Shaping a nanobody against a helix-turn-helix regulator

The target is a helix-turn-helix transcriptional regulator from Bacillaceae, possibly one domain of a larger protein. Its site is mostly helical, with greasy side chains bordered by charged ones.

Target: MVHYEPSSFHLIREIKRMMTEKEYYFLLRRKKKITHIEIAKHIGCSQSLISRYERGNSDMSKIKIEKYRSYIDQK

Starting nanobody: QVQLQESGGGLVQAGGSLRLSCAASGRTLDPLYMAWFRQTPGKEREFVAAILEEIGRPLYADSVKGRLTISRGNAKNTVSLQMNVLKPDDTAVYYCAALVERGGEYYTYWGQGTQVTVSS

Predicted structure:
């Protein structure tokens, strides 16, 4: 997952312990290099909705959230 | 390489306030998180606070909640730590840290530290 020194290990652990599920998937999407365009196409919405959802400026339906998370997990 | 520069440390009376700042150098640095740790002699570095740069949501250690506030600075790749109602137990070297993603890997970069001393 990460390339680190022992003190690097502490920062990553602390962040992971406290991150929200939304933030976890935001970081995982970026790590897997999944673009907003790609995932918006998969779930059938605009890329701006994905961006606003991730930033906390808009919500998505439960079904869209499930598709978003499932796509990221399977990649 | 990534360079982190802390400032704002010093000597302050108990109950007082200090504001620490940290700037990450270079246009090539785009941290996911910036964070503060602190260390007293003979002990391991202790997590204080972090902020997710893109979203701006702060994270805090339980020991500092309500007294310390992390925020993004005015300039890009800058973070601040507002420290209020300081106690002698807050005396430590405070280190800035940045979590950076490159090529699918995560790296943590550290500053040199700034001394905070809280007198009774």

Numbering runs sequentially along each chain, without an antibody scheme. The nanobody starts with framework and CDR residues against the target's Leu11, Ile15 and Met18, and with CDR2 reaching Glu23, Phe26 and Arg55. All structures and binding changes here are computed, not measured. Each variant is compared with the template, the best design up to that point.

Changing glutamate 54 to phenylalanine in CDR2 and glutamate 101 to valine in CDR3 leaves predicted affinity about level. The ring trades salt bridges with the target's Arg30 and Arg55 for contact with Arg30, still touching Phe26, while the valine hardly reaches the target. The nanobody shifts, and neither substitution is kept.

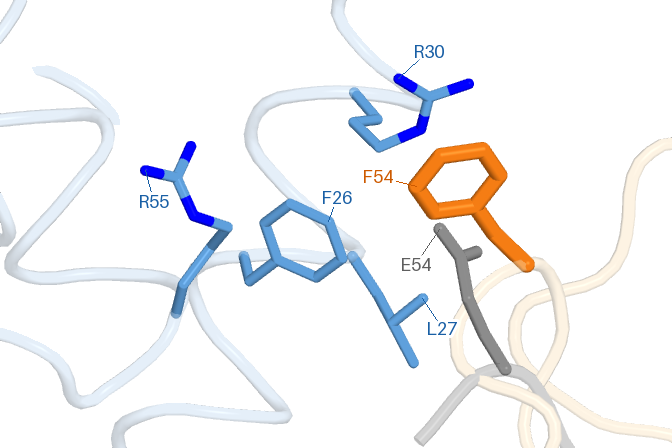
Glutamate 54 to phenylalanine near target Phe26, Arg30 and Arg55, with the old side chain gray, the new one orange and the target's residues blue. Throughout, dashed lines are the polar contacts of just the one model drawn; the discussion ignores those that don't recur across predictions.

Isoleucine 55 to valine, in CDR2, ranks about the same. Isoleucine only grazes the target, and valine settles against its Arg55, but this is not enough to change the template.

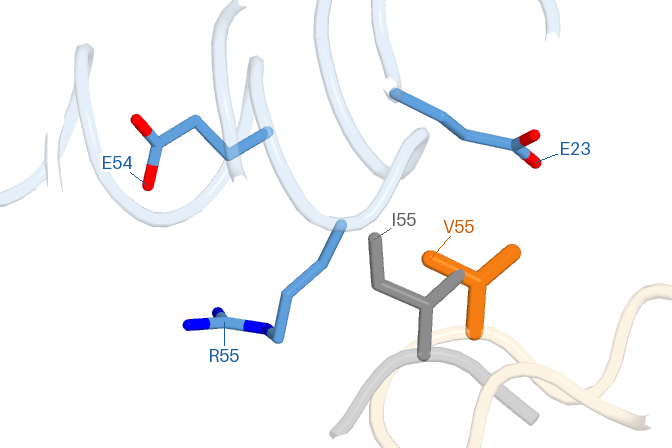
Isoleucine 55 to valine, with target Glu23, Glu54 and Arg55.

With alanine 35 to threonine in CDR1 and arginine 57 to phenylalanine in CDR2, predicted affinity falls. No reliable complex emerges. In the template, Ala35 sits against the target's Leu11, while Arg57 forms a salt bridge with Glu23 and a hydrogen bond to the Met18 backbone. A phenylalanine side chain can do neither, though the threonine may also cost something.

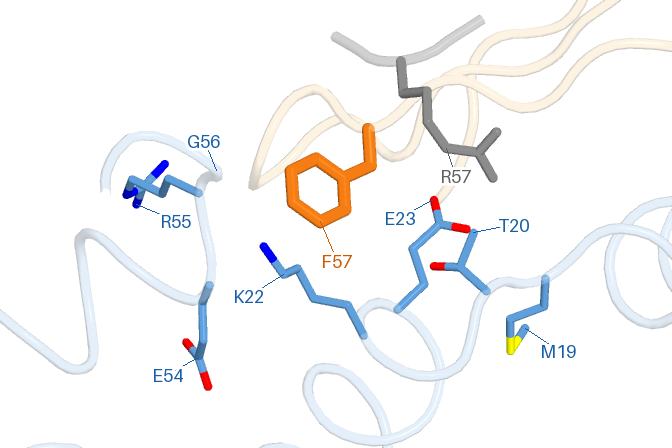
Arginine 57 to phenylalanine, with target Met19, Thr20 and Glu23.

Leucine 52 to phenylalanine, paired in CDR2 with isoleucine 55 to valine, ranks better and becomes the template. Leucine touches the target's Glu23, whereas the larger ring also reaches Phe26, and the nanobody's Tyr33 gains a hydrogen bond to Glu23. Since the valine alone makes little difference, the aromatic contact probably supplies the gain.

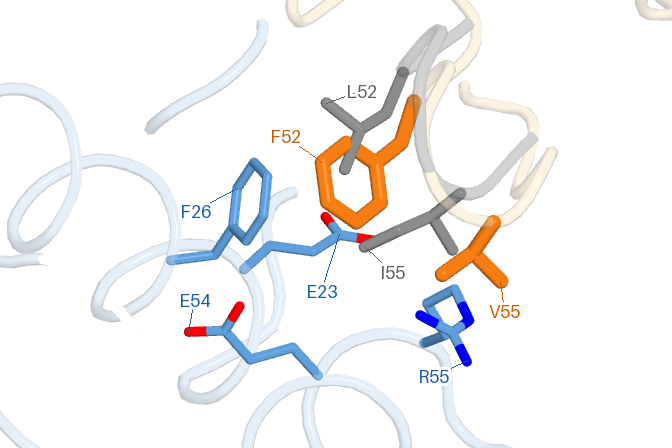
Leucine 52 to phenylalanine and isoleucine 55 to valine, with target Glu23, Phe26 and Arg55.

Glutamate 105 to arginine, in CDR3, lowers predicted affinity. The glutamate has no stable partner here, and arginine finds the target's His3. However, the nanobody moves, and its Tyr33 loses both Leu27 and the hydrogen bond to Glu23, which may outweigh the new contact.

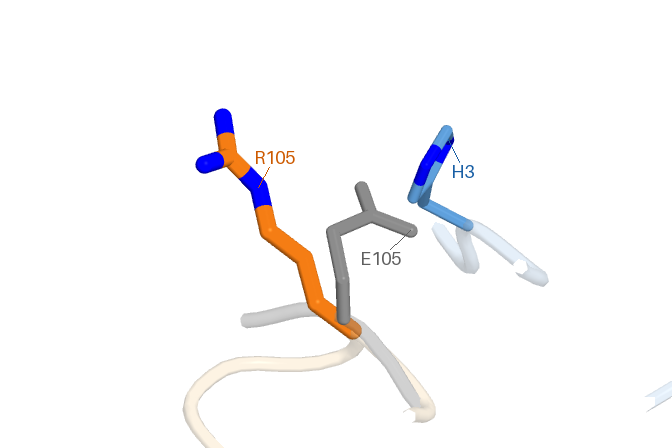
Glutamate 105 to arginine near target His3, with the old binder laid onto the new pose.

Tyrosine 33 to isoleucine in CDR1, together with threonine 108 to phenylalanine in CDR3, ranks worse. Phe108 extends the threonine's contacts with the target's Ser8 and Leu11 to Ile12 and Ile15. But Ile33 only brushes Ile15 and Leu27, where tyrosine fits snugly, and it cannot hydrogen-bond to Glu23. Either substitution could be responsible.

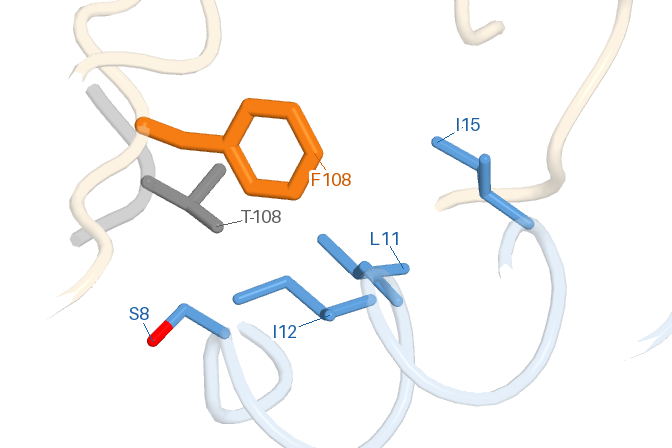
Threonine 108 to phenylalanine, with target Ser8, Leu11, Ile12 and Ile15.

Predicted affinity falls steeply with phenylalanine 52 to proline and arginine 57 to glycine. The model cannot place this nanobody with confidence. CDR2 gives up both its ring against the target's Phe26 and its charged link to Glu23, and proline and glycine may also reshape the loop.

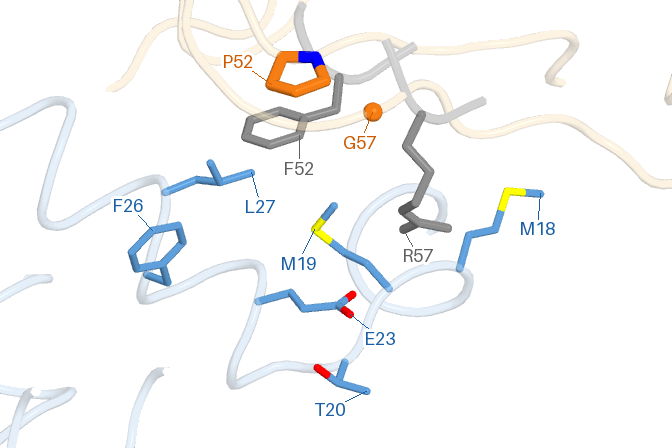
Phenylalanine 52 to proline and arginine 57 to glycine, with target Met18, Glu23 and Phe26.

Glutamate 53 to leucine in CDR2, with tyrosine 109 to threonine in CDR3, raises predicted affinity, and both carry forward. Position 53 has no lasting target contact either way, and position 109 loses its contact with the target's Val2. The nanobody's Tyr106 newly meets Leu27, which suggests an indirect effect, but the contacts do not really explain the gain.

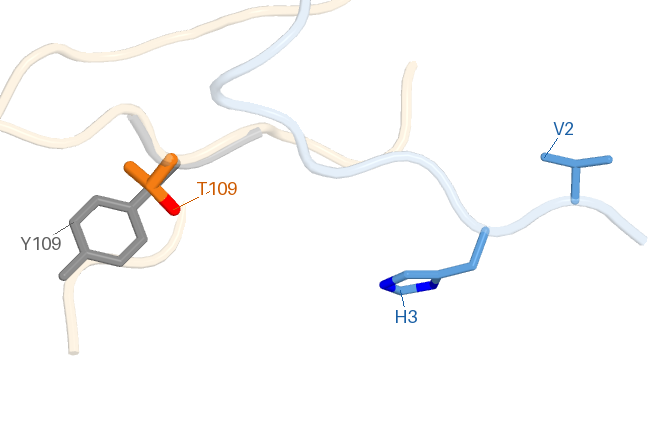
Tyrosine 109 to threonine, with target Val2 and His3.

Glutamate 54 to serine plus arginine 57 to histidine, both in CDR2, ranks far worse. The variant has no dependable binding arrangement. Serine is probably too short to lie along the target's Phe26 and Arg55 as glutamate does. Histidine, shorter than arginine and mostly uncharged, seems poorly suited to linking Glu23 and the Met18 backbone.

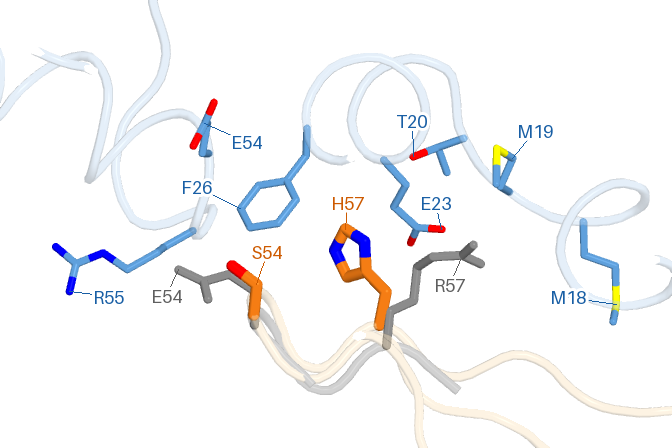
Glutamate 54 to serine and arginine 57 to histidine, with target Met18, Glu23, Phe26 and Arg55.

Combining phenylalanine 52 to tyrosine in CDR2 with glycine 104 to arginine in CDR3 sends predicted affinity sharply down. Tyrosine keeps the contacts with the target's Glu23 and Phe26, and arginine, like glycine, only skims Lys31. The nanobody's Glu101 switches its salt bridge from Lys33 to Arg30. An awkward hydroxyl or a positive charge near the target's lysines could be to blame, but the contacts do not settle it.

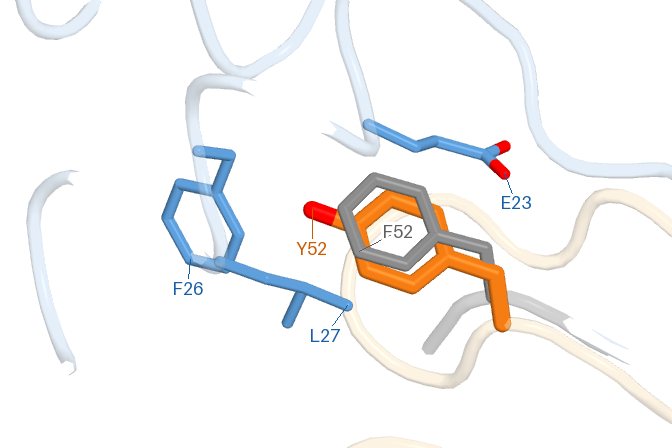
Phenylalanine 52 to tyrosine, with target Glu23, Phe26 and Leu27.

Leucine 32 to proline, in CDR1, ranks far better and gives a new template. Leucine sits loosely by the target's Phe26 and Leu27, while proline nestles against both. The nanobody's Asp30 gains a backbone hydrogen bond to the target's Arg30, and its Leu99 reaches Leu11 and Leu27. Proline restricts the backbone, so it plausibly holds the loop in a shape that fits this helix.

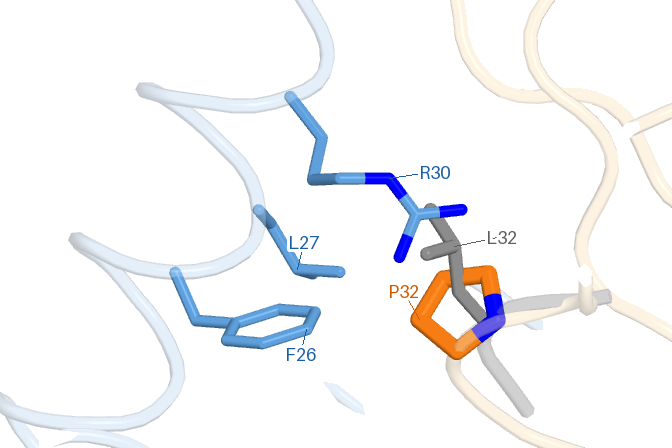
Leucine 32 to proline, with target Phe26, Leu27 and Arg30.

In CDR3, tyrosine 106 to methionine and tyrosine 107 to isoleucine together reduce predicted affinity. Tyr106 lies against the target's Leu27 and Lys31 and hydrogen-bonds to the Leu27 backbone, while Tyr107 covers Tyr4 and Phe9. The replacements retain none of this, with methionine only grazing Ile12. Broad rings seem to suit these surfaces better.

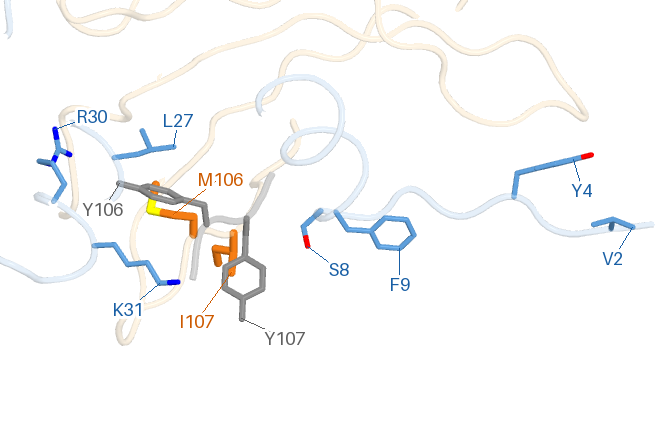
Tyrosine 106 to methionine and tyrosine 107 to isoleucine, with target Tyr4, Phe9, Leu27 and Lys31.

Glutamate 101 to tryptophan with tyrosine 106 to isoleucine, both in CDR3, ranks worse. Tryptophan rests on the target's Lys31 but forfeits the salt bridge to Lys33. Isoleucine loses the tyrosine's hold on Leu27 and Lys31. Loss of Tyr106 is a recurring suspect, though it is not isolated here.

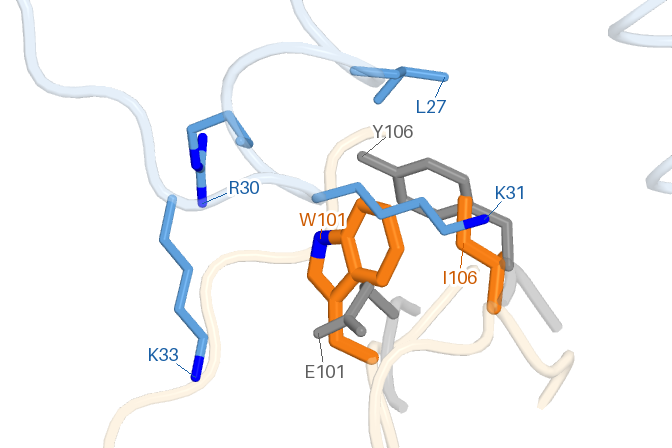
Glutamate 101 to tryptophan and tyrosine 106 to isoleucine, with target Leu27, Lys31 and Lys33.

Threonine 108 to aspartate, in CDR3, leaves predicted affinity essentially unchanged, and the template stays. Threonine hydrogen-bonds to the backbone of the target's Ser8, His10 and Leu11, while aspartate bonds to that of Leu11 and Ile12. Either small polar side chain appears able to satisfy the backbone near the start of this helix.

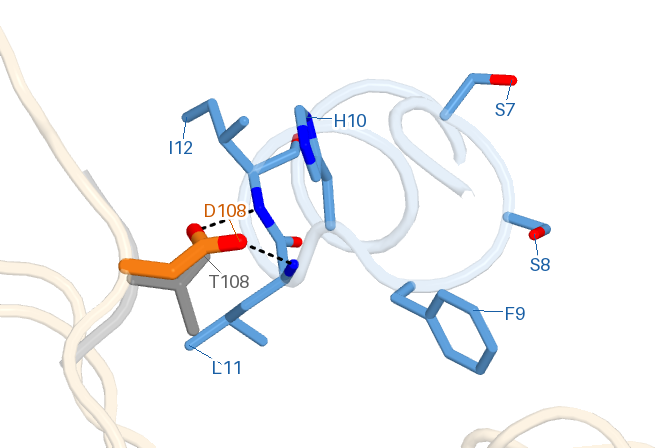
Threonine 108 to aspartate, with target Ser8, His10, Leu11 and Ile12.

Glycine 104 to alanine, in CDR3, ranks level with the template. Both residues make only glancing contact with the target's Lys31. The nanobody's Glu101 picks up a salt bridge to Arg30 without a clear benefit, and the alanine is not kept.

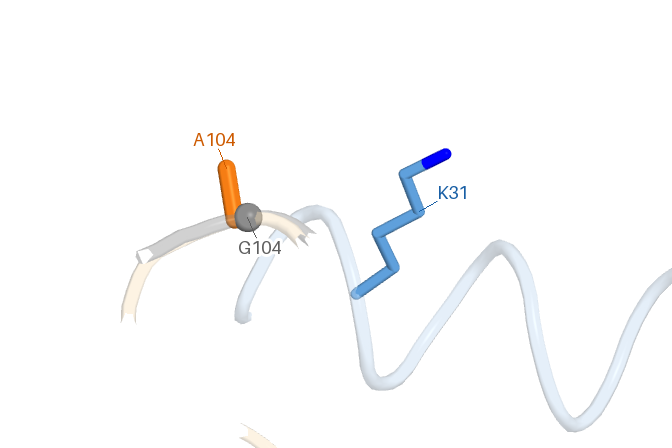
Glycine 104 to alanine, with target Lys31.

For alanine 50 to methionine in CDR2 and tyrosine 106 to tryptophan in CDR3, predicted affinity falls a long way. Methionine reaches the target's Met18, where alanine only brushes Leu11, and tryptophan leaves Leu27 and Lys31 for Ser7, Ile15 and Met19. The nanobody shifts, pulling its Pro32 off Phe26 and its Tyr33 off Leu27. The added bulk may not fit the original arrangement.

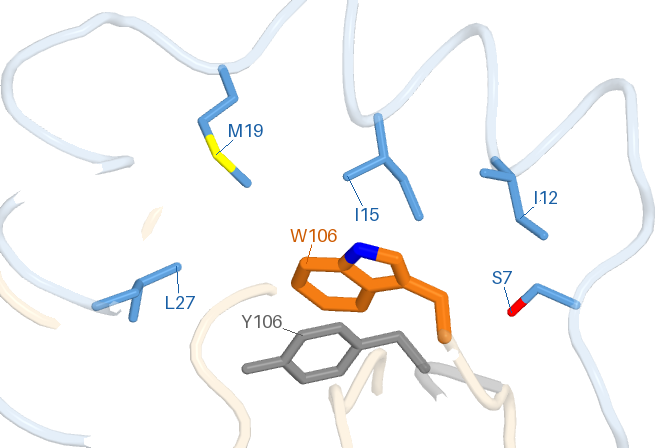
Tyrosine 106 to tryptophan near target Ser7, Ile15, Met19 and Leu27, with the old binder laid onto the new pose.

Phenylalanine 52 to asparagine, in CDR2, ranks far worse. The small polar side chain leaves the target's Glu23 and scarcely meets Phe26. The nanobody's Pro32 also loses Leu27, and its Tyr33 loses the hydrogen bond to Glu23. As a lone substitution, this is good evidence that the ring supports the neighboring CDR1 contacts as well as its own.

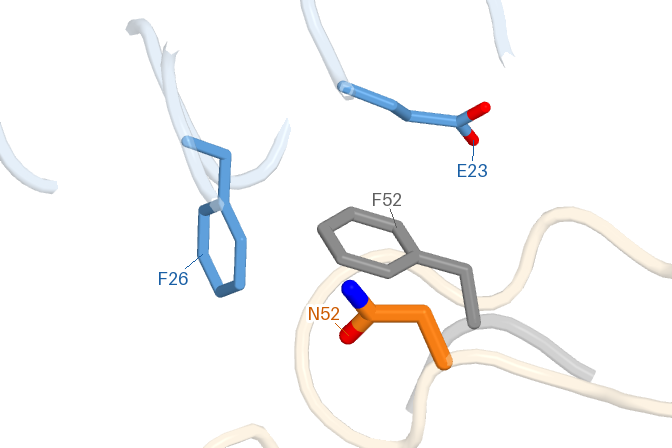
Phenylalanine 52 to asparagine, with target Glu23 and Phe26.

Valine 55 to isoleucine in CDR2, with glycine 104 to tyrosine in CDR3, has little effect on predicted affinity. Isoleucine touches the target's Arg55 as valine does. Tyrosine reaches past Lys31 to Lys33, while the nanobody's Glu101 swaps Lys33 for Arg30. Both positions look tolerant of these substitutions, and the template is retained.

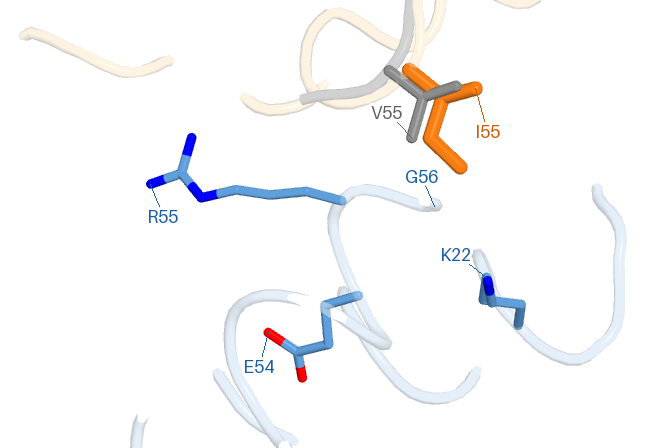
Valine 55 to isoleucine, with target Glu54, Arg55 and Gly56.

Arginine 57 to proline in CDR2 and glycine 104 to serine in CDR3 bring a large fall in predicted affinity. No trustworthy complex is found. Proline cannot reproduce arginine's contacts with the target's Met18, Thr20 and Glu23. Because position 104 accepts both alanine and tyrosine, losing the arginine is the likelier cause.

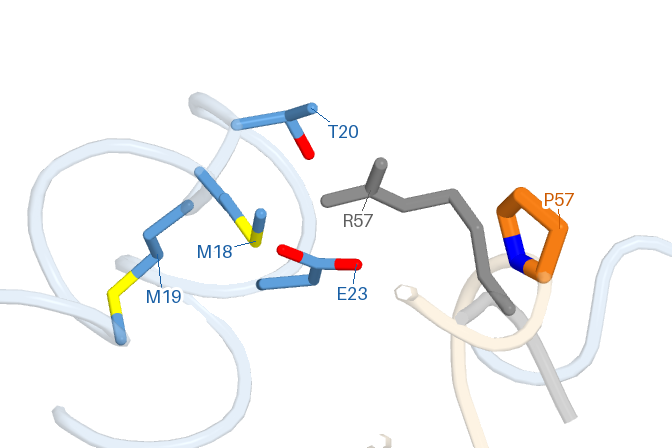
Arginine 57 to proline, with target Met18, Thr20 and Glu23.

The best design overall carries leucine 32 to proline, leucine 52 to phenylalanine, glutamate 53 to leucine, isoleucine 55 to valine and tyrosine 109 to threonine. It ranks far better than the start and has a confidently predicted interface, although whether it really binds is unknown.

Final nanobody: QVQLQESGGGLVQAGGSLRLSCAASGRTLDPPYMAWFRQTPGKEREFVAAIFLEVGRPLYADSVKGRLTISRGNAKNTVSLQMNVLKPDDTAVYYCAALVERGGEYYTTWGQGTQVTVSS

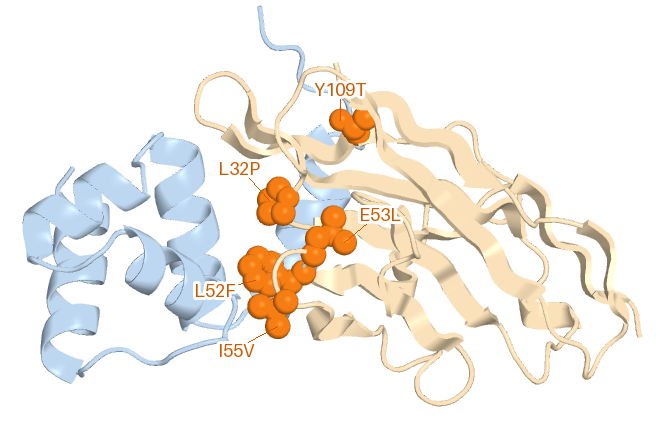
The whole final complex, with the target pale blue, the binder pale orange and side chains that differ from the start as orange spheres.

The predictions favor a close fit around the target's Glu23, Phe26 and Leu27. On the nanobody, that means a compact, rigid proline at 32 and a nonpolar ring at 52, the two best-supported preferences. They also favor tyrosines at 33 and 106, which combine surface contact with hydrogen bonding, and arginine at 57 to link the target's Glu23 with the Met18 backbone. Those residues are only ever replaced alongside another, so their individual roles are inferred.

In the modelled interface, the nanobody's Phe37, Phe47, Leu59 and Leu99 cover the greasy stretch from the target's Leu11 to Met18, and its Tyr107 covers Tyr4 and Phe9. Position 108 does well with threonine or aspartate, while 55 and 104 allow some variety. The predictions argue against a small polar residue at 52, arginine at 105, the loss of Arg57, and bulky additions that win new contacts while pulling CDR1 away from the target's Phe26 and Leu27.